# Shaping a nanobody interface against an Aeromonas nuclease-domain protein

The target is the Phage-Barnase-EndoU-ColicinE5/D-RelE like nuclease 2 domain-containing protein from Aeromonas.

Target sequence: MELEDLKGLGVEKRLPAIEQEPPAATQEDAVAVLVSKFGFVGNEASVMMVTPVGDIQVCRGSLPHIVEKRPHARERYVNHAIVTLQNPFEVWEVAYDDGSYRYAFIGTFEERNMMLVVATITPDKILWNFMQSEAKSMNKHRHGKLVYARHK

Starting nanobody, numbered sequentially rather than by an antibody scheme: ELQLVESGGGLVQAGGSLTVSCAASGFRLFNFITGWSRQAPGKERELVAMINVIGQTDYADTVEGRFTISRDNAKNTLYLQMNSLKPEDTAMYYCVAARSLGGGLSPNSIEYWGQGTQVTVSG

Every structure and effect described here is computed, not measured.

## The CDR3 and CDR2 loops

Against the starting design, G102N is predicted to leave binding about unchanged. Binder G102, in CDR3, only brushes target N87, and the larger asparagine merely grazes target L15 and N87. Elsewhere, binder R28 gains a hydrogen bond to the backbone of target G39, while binder S100 stops packing against target Q86. The starting design stays.

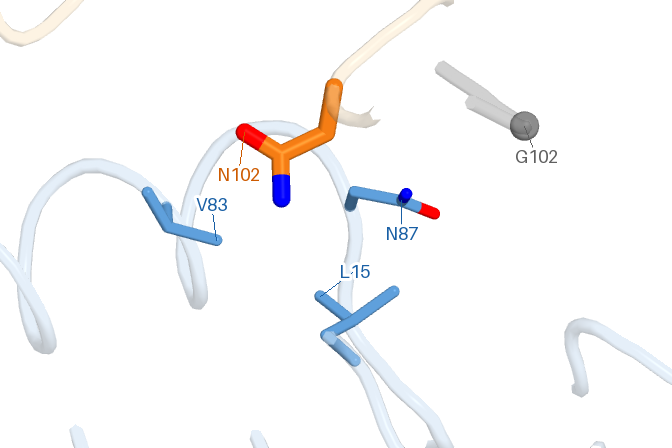
G102N near target L15, V83 and N87, with the old binder laid onto the new pose, the old side chain in gray, the new one in orange and target residues in blue. Here and below, any dashes link polar atoms that lie close in one sampled model; the text follows the consensus of the predictions, so the two can differ.

With V53A+I54T, affinity will probably decrease. In the starting CDR2, V53 rests against target Q86, while I54 sits among target I18, N79, I82 and V83 and hydrogen-bonds through its backbone to target K37. The candidate has no reliable pose. Removing nonpolar bulk from this largely hydrophobic patch may explain the loss, though neither substitution is tested alone. Both are dropped.

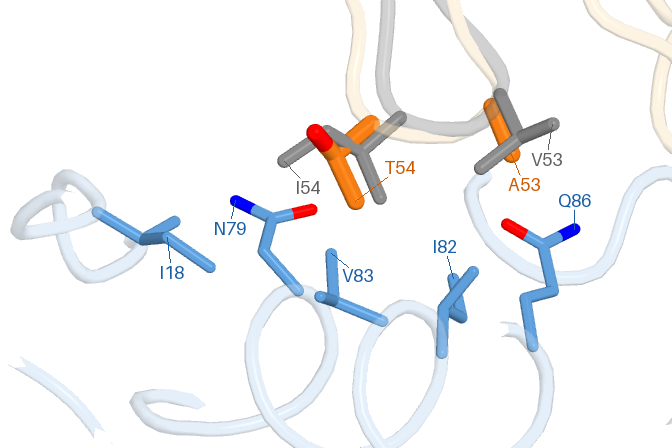
V53A+I54T beside target I18, N79, I82, V83 and Q86.

## CDR1 and the surface around target F38

F30Y+R99L probably lowers affinity, according to the model. Binder F30 lies against target K37, F38, G39 and M49, and binder R99, in CDR3, against target V50. The pair adds a hydroxyl to the ring and removes a positive charge, but without a trustworthy pose their effects cannot be separated.

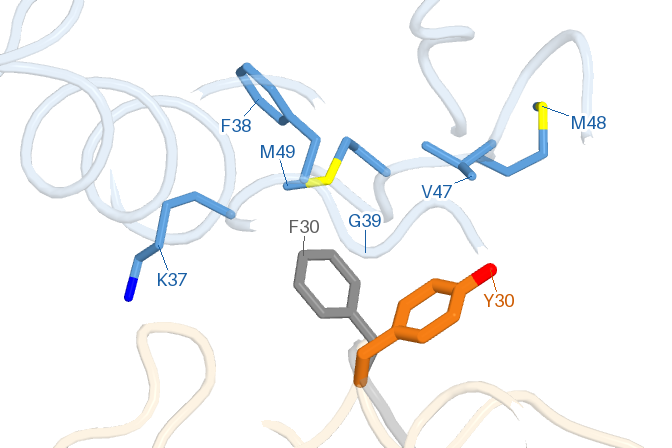
F30Y laid onto the earlier design's pose, with target K37, F38, G39, V47, M48 and M49.

For F30T+I54M, the predicted binding outlook is likely negative. A small polar side chain replaces the CDR1 ring, and flexible methionine replaces the branched isoleucine facing target I82 and V83. Either could loosen packing, but the model cannot place this candidate with confidence.

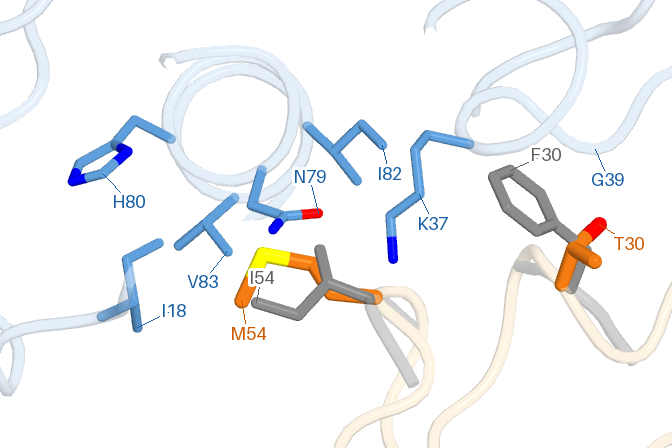
F30T+I54M laid onto the earlier design's pose, with target I18, K37, G39, N79, H80, I82 and V83.

Against the best design so far, still the starting one, F30L is predicted to make a poorer binder. Its pose is uncertain, but here the loss belongs to a single substitution. Leucine is also hydrophobic, so in this setting the surface around target F38 and M49 seems to prefer phenylalanine's size or flat shape.

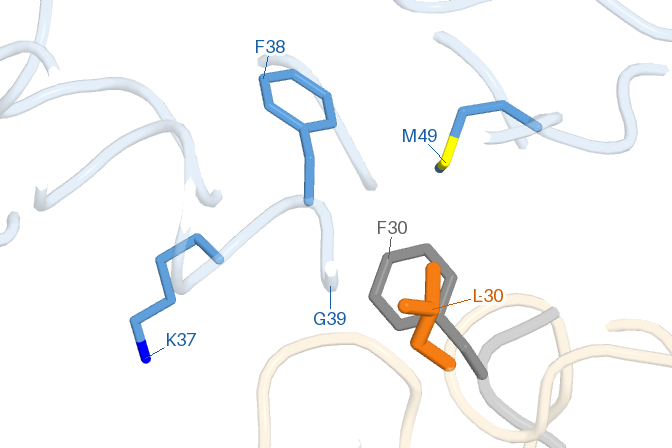
F30L beside target K37, F38, G39 and M49.

## The target's Q86 helix and neighboring strands

With S100Y, affinity is expected to increase. Binder S100 packs only against target Q86, whereas tyrosine spans target V83, Q86 and N87. The broad ring plausibly helps by covering more of the helix end than serine can reach. Y100 is carried forward.

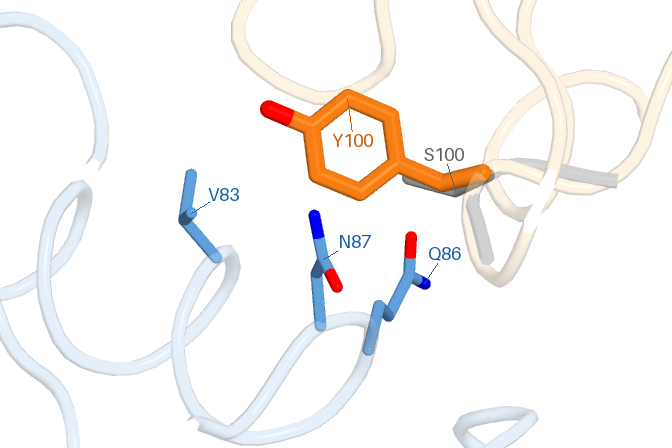
S100Y beside target V83, Q86 and N87.

Per the model, F27Y+F30V+N31Q+I54F probably boosts affinity. In CDR1, F27 has no steady contact, but Y27 lies across target M48, V50 and D55 and hydrogen-bonds to D55. Tyrosine suits such a mixed surface, offering a ring for packing and a hydroxyl for the carboxylate. Binder V30 only skims target S36 through G39.

Binder N31 hydrogen-bonds to target Q86 and the backbone of M48 and V50. The longer Q31 instead bonds to the backbone of target F38, packs against M49 and reaches Q86 through its own backbone. Binder F54 retains isoleucine's packing with target I18, N79 and V83, but not its contacts with I82 and K37.

The pose also shifts: binder R28 and F32 gain packing with target G39 and V50, respectively, while binder V53, Y100 and L101 lose it with target Q86, N87 and P52. This rearrangement may be why F30 is now dispensable. No single substitution can take the credit, and all four are kept.

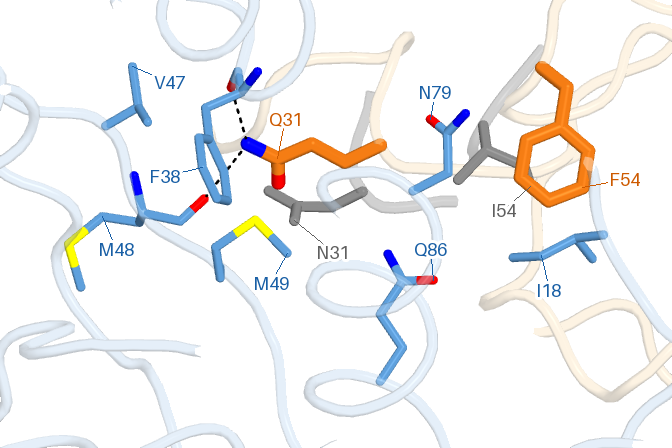
N31Q+I54F with target I18, F38, V47, M48, M49, N79 and Q86.

## The target's E44 loop and the CDR3 contacts

For R28L+Y100T, the predicted binding outlook is strongly negative. Binder R28, in CDR1, forms a salt bridge with target E44, hydrogen-bonds to the G39 backbone and packs against target G39, V41 and V47. Leucine's side chain can make neither polar interaction, and threonine lacks the ring of Y100, which packs against target V83. No dependable pose emerges, and either loss could be responsible.

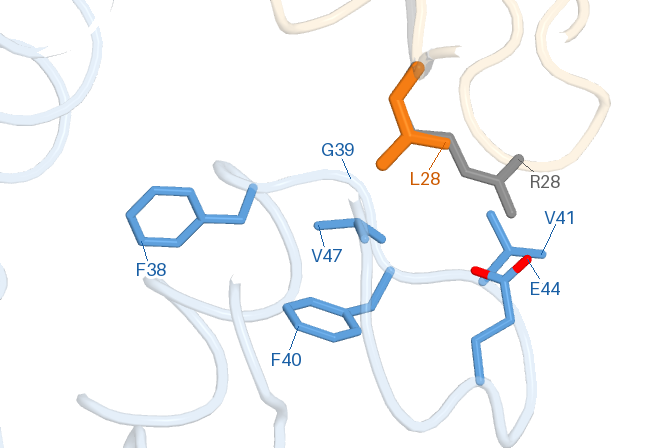
R28L laid onto the earlier design's pose, with target F38, G39, F40, V41, E44 and V47.

Against the best design so far, Y100V is predicted to make a much poorer binder. Binder Y100 packs against target V83 and makes a backbone hydrogen bond to target Q86. The candidate cannot be placed reliably, but valine has the same backbone groups, so the likelier problem is its short, branched side chain.

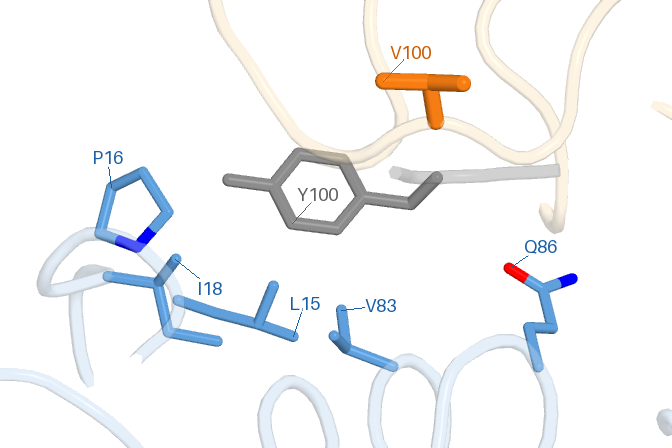
Y100V with target L15, P16, I18, V83 and Q86.

With V30T+R99Y, affinity is expected to fall sharply. Binder V30 has only glancing contacts, whereas R99 lies along target V50 and Q86. A rigid ring may fit poorly where flexible arginine runs, but the pose is unresolved, and threonine's added polarity could also contribute. The best design so far stands.

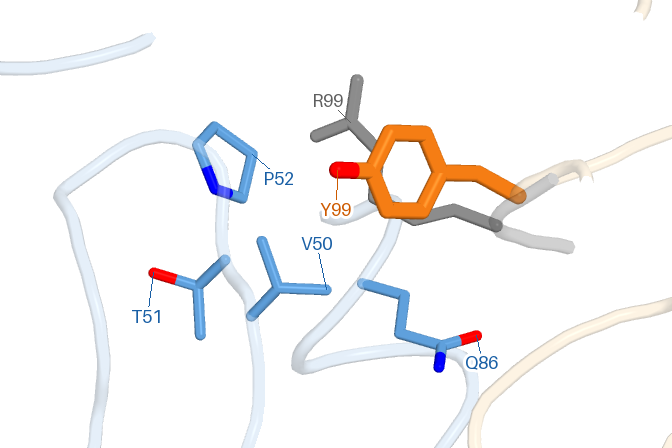
R99Y laid onto the earlier design's pose, with target V50, T51, P52 and Q86.

## Between target M49 and I82

Q31V+F54D probably leaves modelled affinity about the same. Binder V31 gives up glutamine's hydrogen bond to target F38, but packs against target F38, M49 and I82 and keeps the backbone bond to Q86. Binder D54 trades the ring's packing for contact with target E19, including a hydrogen bond to its backbone. Binder V53 gains contacts with target K37 and V83, and R99 gains a hydrogen bond to target Q86 as Y100 loses one. Gains and losses may cancel, and the pair is not kept.

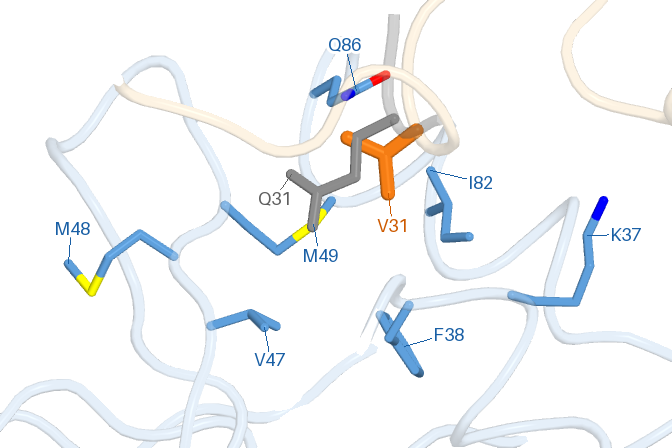
Q31V with target K37, F38, V47, M48, M49, I82 and Q86.

For Q31N+Y100D, the computed binding outlook is strongly negative. Asparagine shortens the binder side chain that reaches target F38 and M49, while aspartate puts a charge where tyrosine meets the hydrophobic target V83. There is no credible pose to inspect. The Y100V result makes the missing ring a suspect, without clearing Q31N.

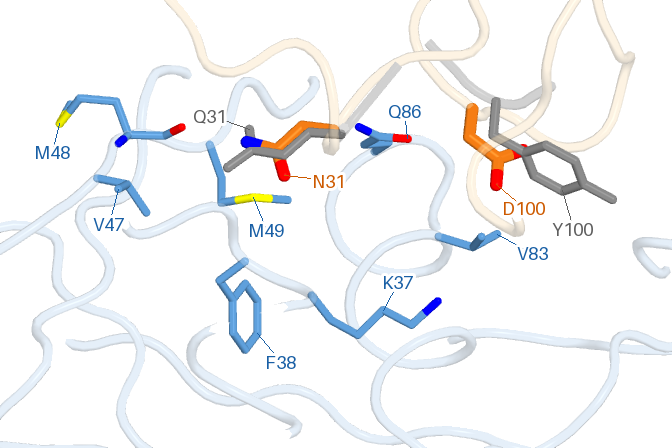
Q31N+Y100D laid onto the earlier design's pose, with target K37, F38, V47, M48, M49, V83 and Q86.

Against the best design so far, V53I is predicted to make a better binder. Binder V53 just brushes target K37, and isoleucine, one carbon larger, also grazes target I82 and V83. It may fill a little space beside the hydrophobic helix face, although such light contacts are thin evidence. I53 is carried forward.

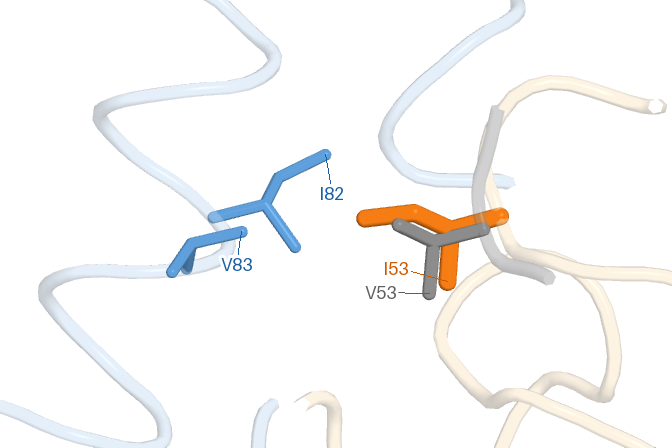
V53I beside target I82 and V83.

## Around target V50

With F32L+N108D, predicted affinity will probably increase. F32, in CDR1, packs against target V50, whereas L32 only skims target V50 and Q86. Position 108, in CDR3, has no steady target contact before or after. The contacts do not explain the gain, and both substitutions are kept.

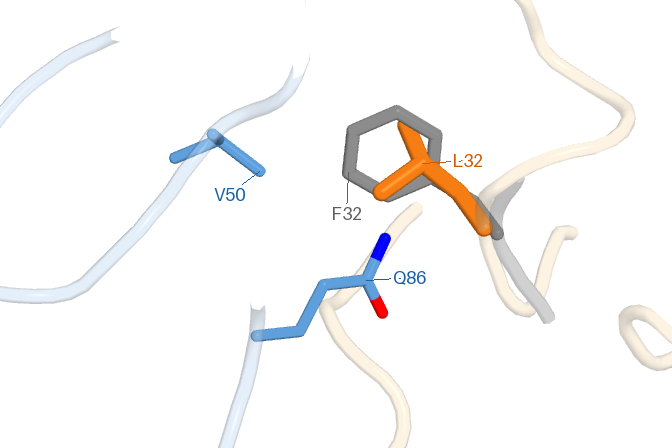
F32L beside target V50 and Q86.

Per the model, Y27N+R99S probably lowers affinity greatly. Binder Y27 covers target M48, V50 and D55 and hydrogen-bonds to D55, while R99 packs against target V50 and Q86 and bonds to the Q86 backbone. Both replacements can form hydrogen bonds but may be too short to span these surfaces. No pose is secure enough to confirm this, and the pair is dropped.

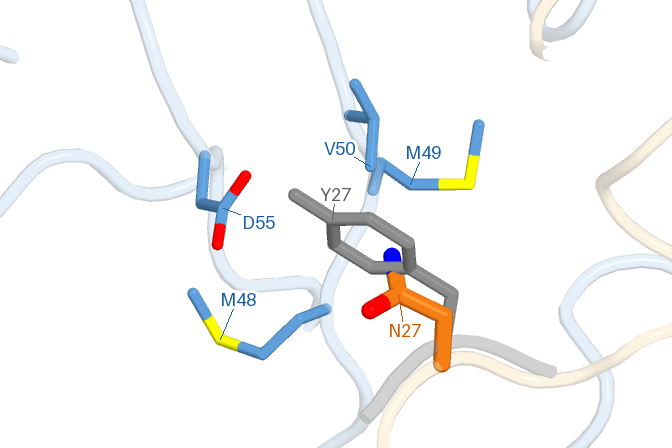
Y27N with target M48, M49, V50 and D55.

## The whole interface

The best design overall carries F27Y+F30V+N31Q+F32L+V53I+I54F+S100Y+N108D. It is predicted to bind far better than the starting nanobody, with a confidently modelled interface.

Final sequence: ELQLVESGGGLVQAGGSLTVSCAASGYRLVQLITGWSRQAPGKERELVAMINIFGQTDYADTVEGRFTISRDNAKNTLYLQMNSLKPEDTAMYYCVAARYLGGGLSPDSIEYWGQGTQVTVSG

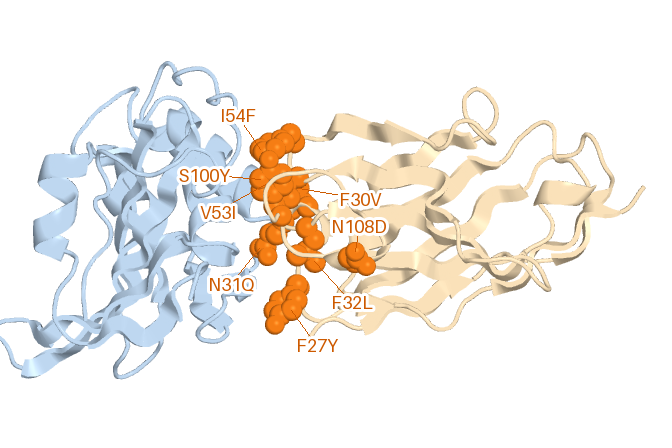
The final complex, with the target in pale blue, the binder in pale orange and side chains that differ from the start as orange spheres.

In CDR1, the predictions favor tyrosine at 27 for target M48, V50 and D55, arginine at 28 for target E44 and G39, and glutamine at 31 for the backbone of target F38 and M48. In CDR3, they favor a long arginine at 99 across target V50 and Q86 and an aromatic ring at 100 against target V83, with L101 resting on target N87. In CDR2, they favor isoleucine at 53 and phenylalanine at 54, the latter against target I18 and N79, although V31 with D54 does about as well as Q31 with F54.

Of these preferences, only Y100 and I53 are isolated by single substitutions. The predictions argue most directly against shrinking Y100, and also disfavor combinations that remove Y27, R28 or R99. Position 30 depends on context: phenylalanine is preferred in the starting pose, but valine suffices once the surrounding contacts change.